# Antibody Fv variants against a Mucilaginibacter helix-turn-helix protein

Target, a helix-turn-helix protein from Mucilaginibacter: MSEETRKQQLILLGKHLEALRKRQDLSFRKMAQRCEIDASDIRRYENGEINMSFFTLLELAKGLDIPLKELMTF

Starting Fv, numbered sequentially along each chain: VH: EVQLVQSGAEVKKPGASVKVSCKASGYTFTDYAMHWVRQAPGQGLEWIGGIVPLGGITKYRQKFQGRVTMTADTSTSTVYMELSSLRSEDTAVYYCARPNYKSYYAGGYAAFGVWGQGTLVTVSS VL: DVQVTQSPSSLSASVGDRVTITCRSSQSLKFGRNINLLSWYLHKPGKAPQLLIYEASKRASGVPDRFSGSGSGTDFTLTISSLQPEDFATYYCMQERDAPTTFGQGTKVEIK

The two are predicted to dock like this:
Amino acid sequence: MSEETRKQQLILLGKHLEALRKRQDLSFRKMAQRCEIDASDIRRYENGEINMSFFTLLELAKGLDIPLKELMTF
Amino acid sequence: EVQLVQSGAEVKKPGASVKVSCKASGYTFTDYAMHWVRQAPGQGLEWIGGIVPLGGITKYRQKFQGRVTMTADTSTSTVYMELSSLRSEDTAVYYCARPNYKSYYAGGYAAFGVWGQGTLVTVSS
Amino acid sequence: DVQVTQSPSSLSASVGDRVTITCRSSQSLKFGRNINLLSWYLHKPGKAPQLLIYEASKRASGVPDRFSGSGSGTDFTLTISSLQPEDFATYYCMQERDAPTTFGQGTKVEIK
């Protein structure tokens, strides 16, 4: 997988994450209160800046109160 | 003003294909999925599938899998739906529909707030 | 697939009547903590469907306040508090929780 393709996938996941968070009317701070991820890191994930680990994805799903499967459905 | 403008009515014979266009305006095209819904005469509404223009990801209802192809052209802000191997049962009005929230998933999570005017496709021998 | 079933399939009513339509889902439509992914549409022949209610209870922009939605989980209701002449139409609920997105069979509201 090319570096360009990897970055595009991170951008798509990040936008999906943002859409799900904003749909629940959650700020970065409010979401961070629900899980073990700092608000600034959530912003970086949404911007496609970081290739997040599986355990990070589990924490993001916890913060959104959805099954991981739904976060990965994009 | 957000608008979805569809191509005109089509008359086709069984076995042919039809390609319906849906031109979007008044919003950022790549921030919203686009869905297709049809209504056959005397029937209810039926979801066909959706596409996310950002990345081109599609999701189709299983009964249309293999016969439907959705594409998006970001340079013209236009989505296309092509349905092949047409049958008389495919006679319907076909609508494009946009979610009421930003959406990067082709299969749901949003209600359809904006609709095209509909395109009648008639399949007859 | 998630099935949604409307009741009744048709009804006759007069201008000014209170109308209630129900929609039942084969699975919970809850998403996150407080969202229910069910919407209601009005559809007249020759016109595109019109979104009335989203997330079970929120009115879409421009929709009169005589339309209201309620319910959660699997059971949902659309209420028209005082039916107007322009409200004679077919109404659909739609679940958008799981793909494929599915519509109810419709409820035709006719003039008595």

All structures and binding effects were evaluated in silico, and none was measured.

## 1. Heavy Tyr105Phe

For this binder, heavy Tyr105Phe was predicted to hinder binding. In CDR-H3, the tyrosine had rested against target Thr73, whereas phenylalanine lay against His16 and Leu20. Heavy Tyr104 and Tyr109 lost target His16, which suggested that the ring, without its hydroxyl, had displaced its neighbours. New contacts, including a hydrogen bond from heavy Tyr109 to target Glu70, did not compensate, and the starting design remained the template.

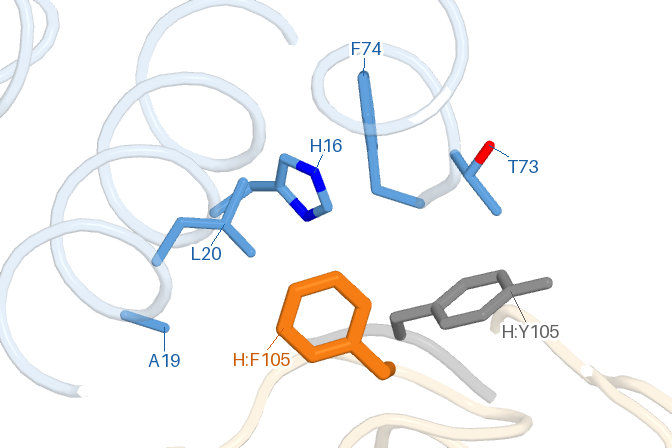
Heavy Tyr105Phe, with the old side chain in gray, the new one in orange and target His16, Ala19, Leu20, Thr73 and Phe74 in blue. Dashes in these pictures mark polar contacts in a single prediction; the text counts only contacts that most of the models share.

## 2. Light Ile35Phe

When light Ile35Phe was introduced, predicted binding weakened sharply. The CDR-L1 isoleucine had packed against target Arg23 and Gln24, but the variant could not be placed reliably on the target. A rigid ring may have been too bulky there.

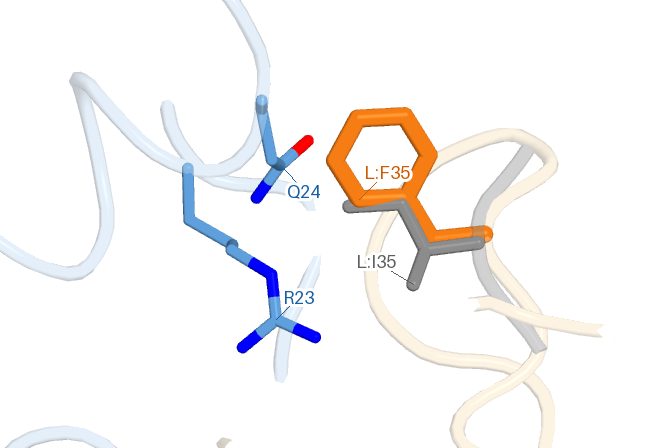
Light Ile35Phe beside target Arg23 and Gln24.

## 3. Heavy Tyr105Phe/light Arg33Lys

The heavy Tyr105Phe/light Arg33Lys variant was predicted to engage the target far less strongly than the template did. Heavy Tyr105 had touched target Thr73, while light Arg33 in CDR-L1 had formed a salt bridge with target Asp65 and lain against Arg34. No dependable complex emerged. The loss exceeded that of Tyr105Phe alone, so lysine seemed to add to the damage in this pairing.

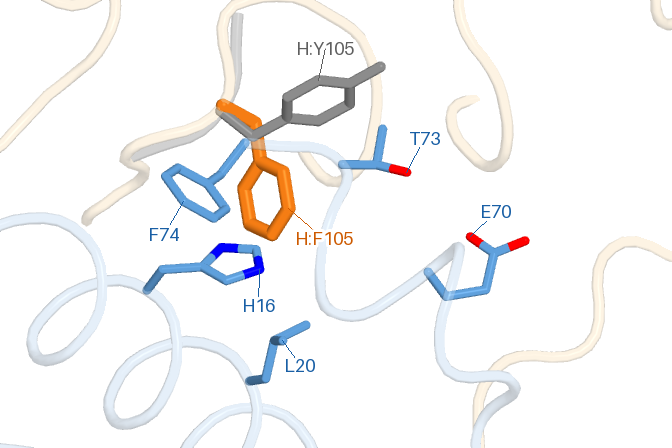
The heavy Tyr105Phe swap of this pair, with target His16, Leu20, Glu70, Thr73 and Phe74.

## 4. Heavy Leu54Trp

The computed binding outcome for heavy Leu54Trp, compared with the template, was a loss. The CDR-H2 leucine had covered Leu12 and Lys15 on a target helix. Tryptophan kept both and reached Gln8 and Ile11 as well, so the contacts did not explain the drop.

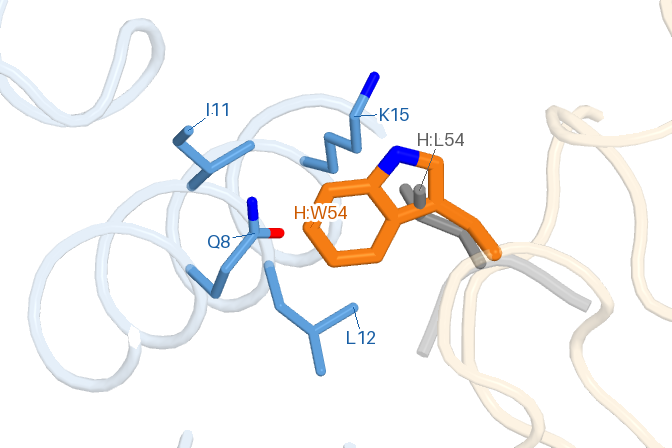
Heavy Leu54Trp with target Gln8, Ile11, Leu12 and Lys15.

## 5. Heavy Ala110Thr

Heavy Ala110Thr seemed to leave predicted affinity about where it was. Alanine and threonine alike only grazed target Arg23 from CDR-H3, and light Glu55 lost its packing against that arginine but kept the salt bridge. The swap was not carried forward.

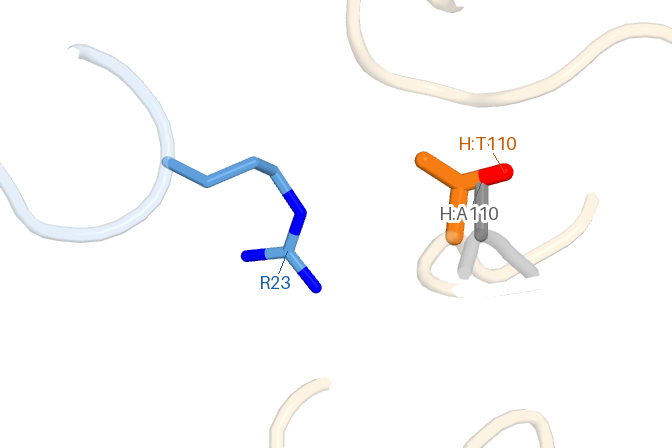
Heavy Ala110Thr near target Arg23.

## 6. Light Ile35Trp

For this binder, light Ile35Trp greatly hindered modelled binding. As with phenylalanine, no trustworthy arrangement was found. The two results suggested that the space beside target Arg23 and Gln24 suited a compact aliphatic side chain better than an aromatic one.

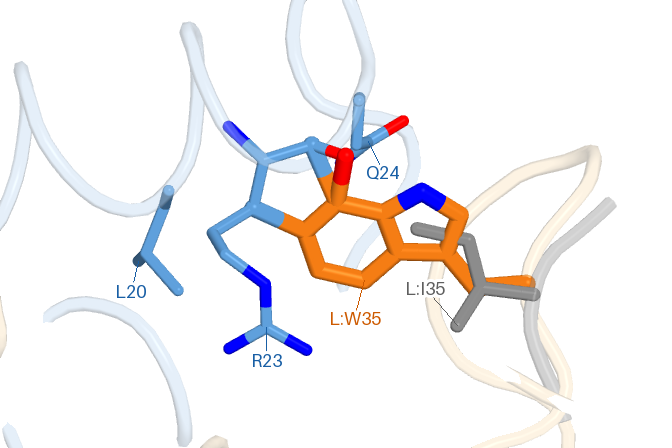
Light Ile35Trp with target Leu20, Arg23 and Gln24.

## 7. Heavy Tyr101Asp

With heavy Tyr101Asp introduced, binding was expected to weaken. The CDR-H3 tyrosine had lain against target Arg23, and aspartate replaced that packing with a salt bridge. An aromatic ring can offer arginine a broad surface and cation–π attraction, which were apparently worth more here than an opposite charge.

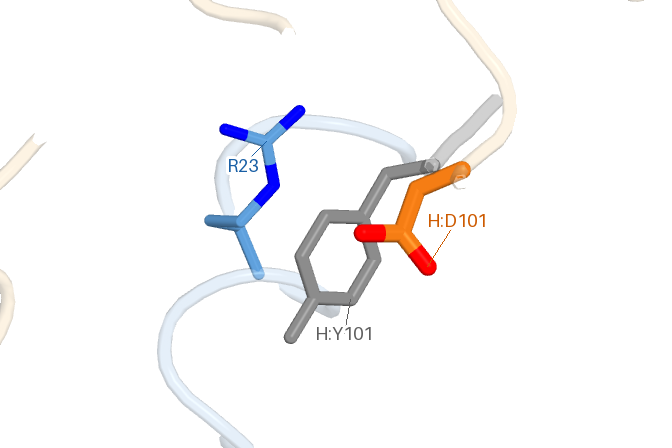
Heavy Tyr101Asp beside target Arg23.

## 8. Heavy Ser103Met

The heavy Ser103Met variant was predicted to engage the target more strongly than the template did. Serine had made no lasting contact from this CDR-H3 position, whereas methionine reached target Ala19 and Arg23. Its long, flexible, nonpolar side chain plausibly suited the alanine methyl and the arginine's aliphatic stem.

Nearby, heavy Tyr105 gained target His16 and light Phe31 gained target Gln24. Heavy Leu54, heavy Tyr109 and light Ile35 lost their packing on target Lys15, His16 and Arg23, respectively. This variant became the template.

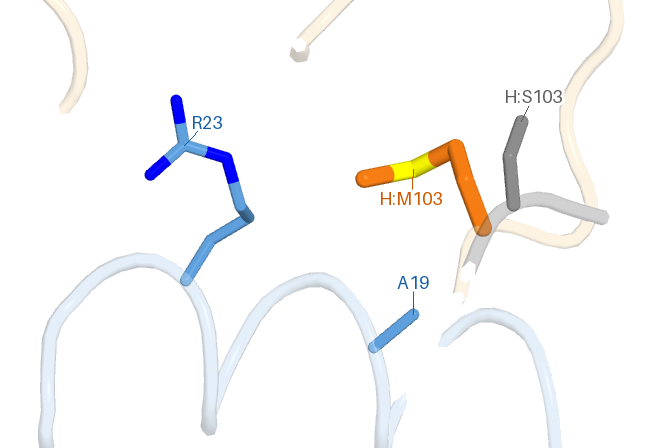
Heavy Ser103Met with target Ala19 and Arg23.

## 9. Light Arg33Lys

Against the new template, the computed outcome for light Arg33Lys was a wash. Lysine kept none of the arginine's contacts with target Asp65 and Arg34, and the salt bridge from light Arg97 to target Glu70 also disappeared. Relief of the repulsion from target Arg34, along with heavy Leu54 regaining target Lys15, may have offset the losses. The template stayed as it was.

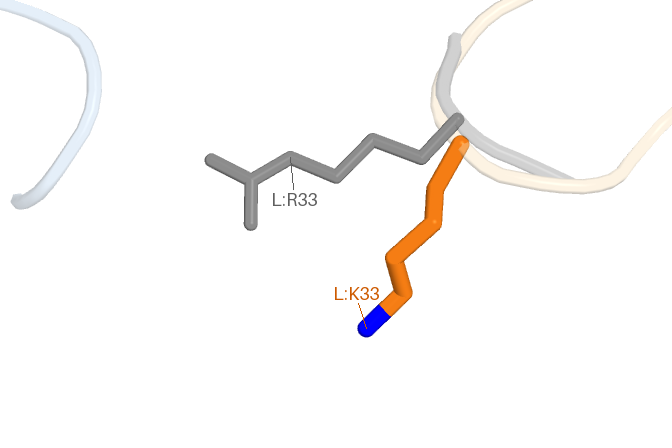
Light Arg33Lys, with the old binder overlaid on the new pose and no target residue near enough to be drawn.

## 10. Heavy Tyr109Ala

Heavy Tyr109Ala appeared to leave predicted affinity much lower. This CDR-H3 residue kept its backbone hydrogen bond to target Arg23, but its packing on target Leu20 went with the ring. Heavy Met103 also lost target Arg23, and heavy Tyr105 lost target His16. The tyrosine probably both covered a hydrophobic patch and braced the loop.

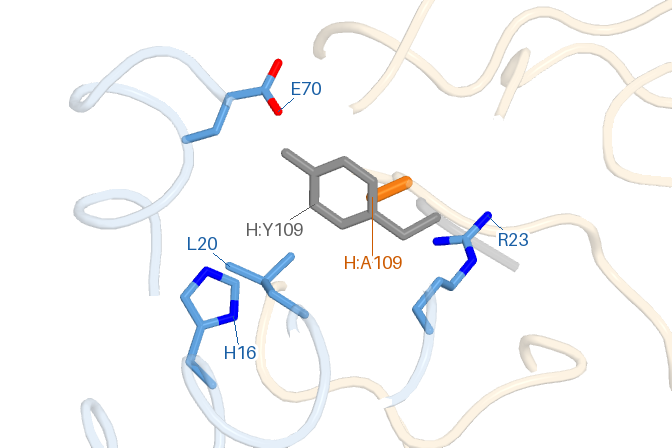
Heavy Tyr109Ala with target His16, Leu20, Arg23 and Glu70.

## 11. Light Leu37Phe

For this binder, light Leu37Phe hindered modelled binding. The CDR-L1 leucine had only brushed target Arg23, while phenylalanine packed against it. No contact was lost, which left the decline without a clear explanation.

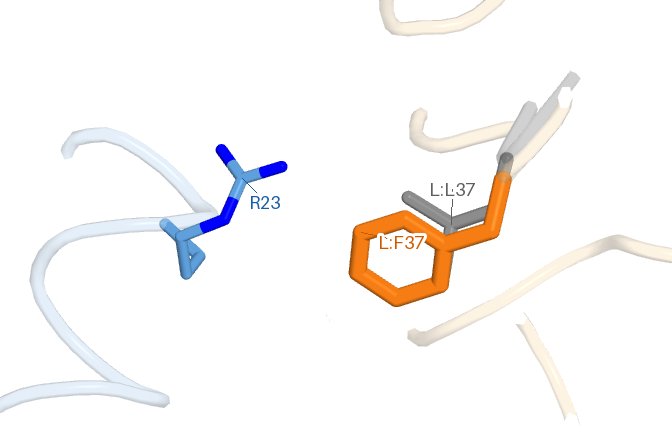
Light Leu37Phe next to target Arg23.

## 12. Heavy Tyr101Gln

When heavy Tyr101Gln was introduced, predicted binding weakened. Glutamine still lay against target Arg23, but heavy Met103 no longer did, although heavy Tyr109 regained target His16. A flexible amide perhaps held the arginine in place less well than the ring had.

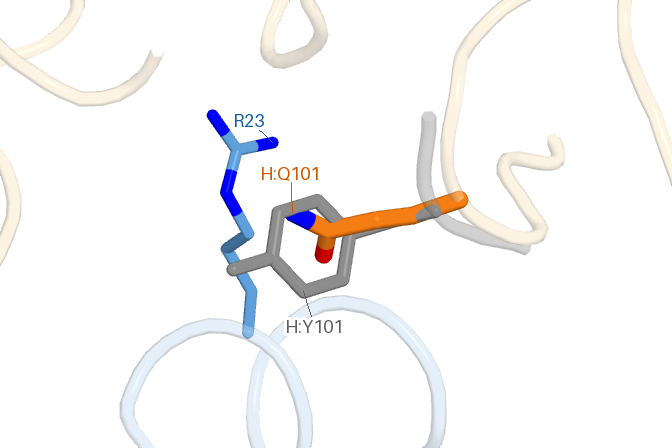
Heavy Tyr101Gln beside target Arg23.

## 13. Heavy Tyr101Arg/light Gly32Ser

The heavy Tyr101Arg/light Gly32Ser variant was predicted to engage the target much less strongly than the template did. It gave no reliable structure. The heavy swap put a positive charge where tyrosine had met target Arg23. The light swap added a side chain where CDR-L1 had skimmed target Gln24, Leu64, Asp65 and Ile66. Repulsion and crowding were both plausible and could not be separated.

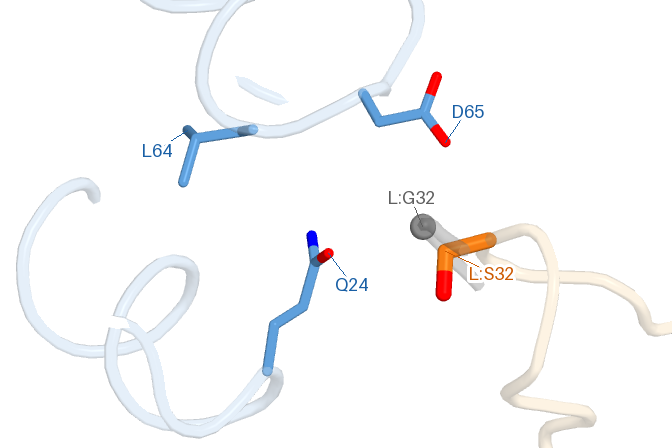
The light Gly32Ser swap of this pair, with target Gln24, Leu64 and Asp65.

## 14. Heavy Tyr101Trp/heavy Tyr104Pro

The computed outcome for heavy Tyr101Trp/heavy Tyr104Pro, relative to the template, was a large loss. Heavy Tyr101 had contacted target Arg23, and heavy Tyr104 had covered target Lys15 and Ala19, but the variant's placement was too uncertain to interpret. Tryptophan may have been oversized, or proline may have distorted CDR-H3 while removing a ring.

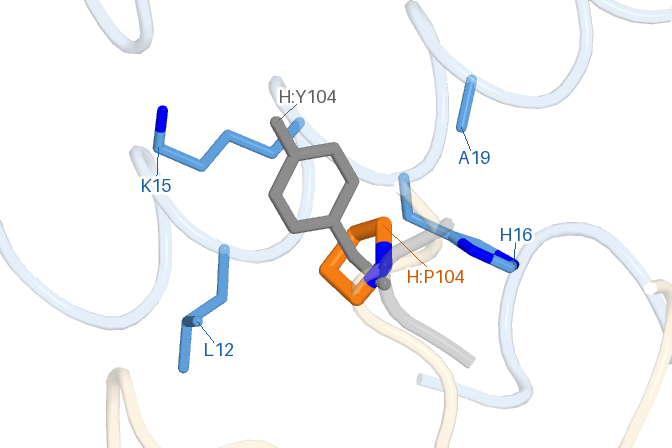
The heavy Tyr104Pro swap of this pair, with target Leu12, Lys15, His16 and Ala19.

## 15. Heavy Tyr101Asp

On the template carrying heavy Met103, heavy Tyr101Asp seemed to leave predicted affinity far lower. This time aspartate formed no salt bridge and scarcely reached target Arg23, and Met103 lost that arginine too. Together with the glutamine result, this suggested that the methionine's packing depended partly on the neighbouring ring.

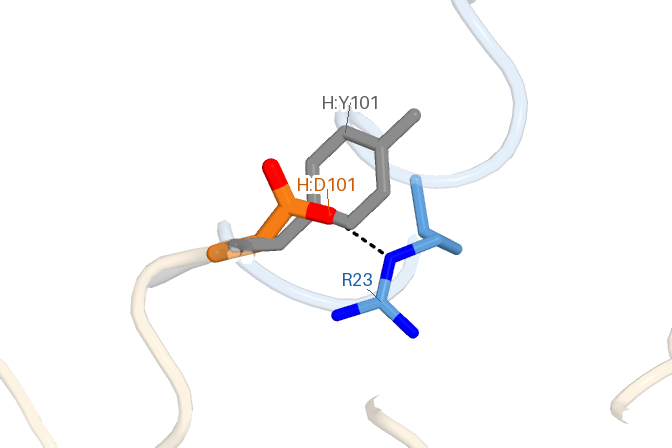
Heavy Tyr101Asp shown with target Arg23.

## 16. Heavy Tyr101Phe/light Arg33His

For this binder, heavy Tyr101Phe/light Arg33His was predicted to help binding. Phenylalanine preserved the aromatic packing on target Arg23. Histidine gave up the salt bridge to target Asp65, but stayed against Arg34, hydrogen-bonded to it and added a backbone hydrogen bond to Gln24. Light Phe31 lost target Leu20.

A mostly neutral histidine probably made a better neighbour for target Arg34 than another arginine, though neither swap was tested alone. Both were carried into the template.

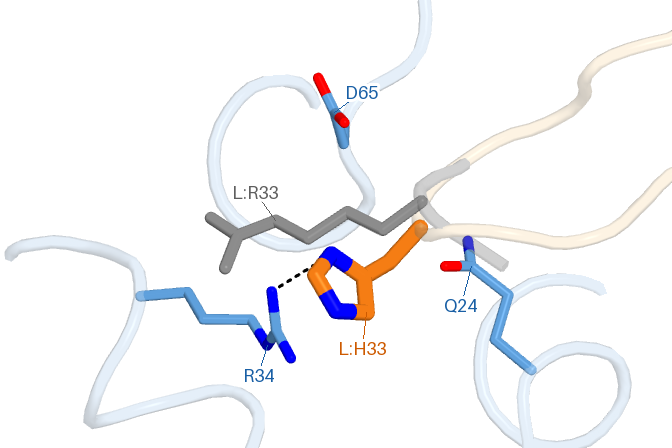
The light Arg33His swap of this pair, with target Gln24, Arg34 and Asp65.

## 17. Light Glu55Asp

With light Glu55Asp introduced, binding was expected to improve. In CDR-L2, glutamate had both packed against target Arg23 and formed a salt bridge with it, while aspartate kept only the bridge. The shorter side chain may have paired the charges with less crowding or less loss of flexibility. The swap joined the template.

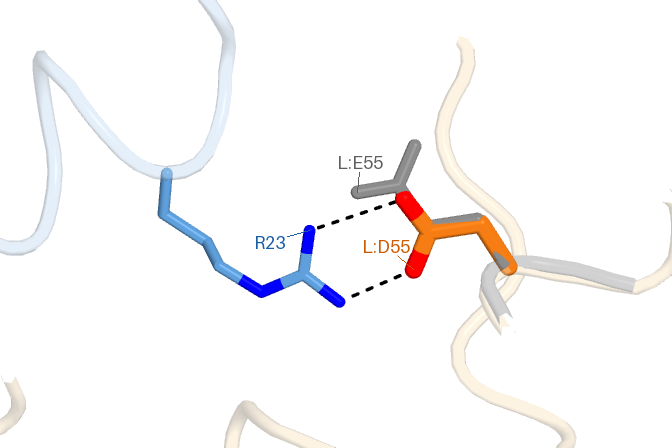
Light Glu55Asp beside target Arg23.

## 18. Heavy Tyr104Asn

The heavy Tyr104Asn variant was predicted to engage the target less strongly than the template did. Tyrosine had spanned target Lys15, His16 and Ala19, whereas asparagine touched only His16. The small polar amide apparently could not cover that turn of the helix.

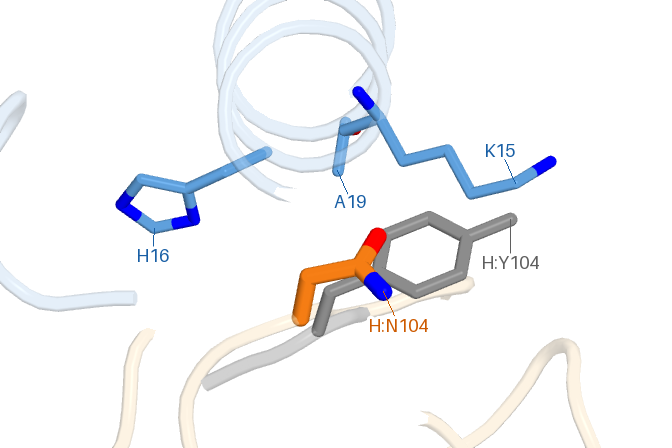
Heavy Tyr104Asn with target Lys15, His16 and Ala19.

## Final design and what the predictions favored

The best design was variant 17, carrying heavy Tyr101Phe/Ser103Met and light Arg33His/Glu55Asp. It was predicted to bind far better than the start, and its interface was modelled with confidence.

Final Fv: VH: EVQLVQSGAEVKKPGASVKVSCKASGYTFTDYAMHWVRQAPGQGLEWIGGIVPLGGITKYRQKFQGRVTMTADTSTSTVYMELSSLRSEDTAVYYCARPNFKMYYAGGYAAFGVWGQGTLVTVSS VL: DVQVTQSPSSLSASVGDRVTITCRSSQSLKFGHNINLLSWYLHKPGKAPQLLIYDASKRASGVPDRFSGSGSGTDFTLTISSLQPEDFATYYCMQERDAPTTFGQGTKVEIK

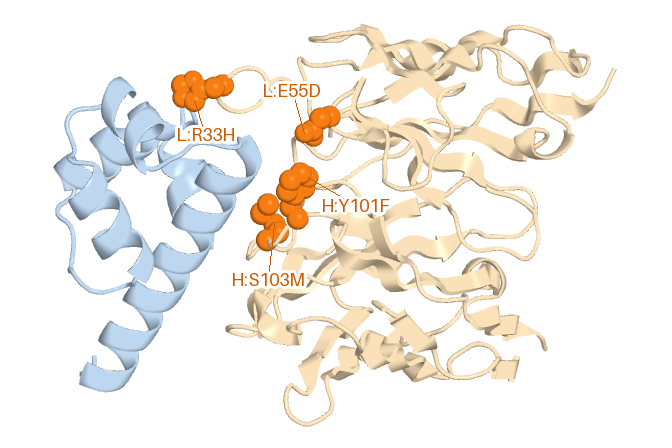
The whole final complex, with the target in pale blue, the binder in pale orange and the side chains that differ from the start as orange spheres.

The predictions favored surrounding target Arg23 with complementary groups: a phenylalanine or tyrosine ring at heavy 101, a flexible nonpolar methionine at heavy 103, a short acid at light 55 and a backbone hydrogen bond from heavy 109. They also favored tyrosines at heavy 104 over target Lys15, His16 and Ala19, at heavy 109 against target Leu20 and Glu70, and at heavy 105 by target Thr73.

Aliphatic side chains were preferred at heavy 54, facing target Leu12 and Lys15, and at light 35, facing target Gln24. Histidine at light 33 appeared to suit target Arg34, although its gain was shared with heavy Phe101. Light Phe31 on target Ile66 and light Arg97 paired with target Glu70 also belonged to the final interface, but were never varied.

The predictions disfavored larger aromatics at heavy 54, light 35 and light 37, and removal of the rings at heavy 101, 104 and 109, even when a ring was traded for a salt bridge.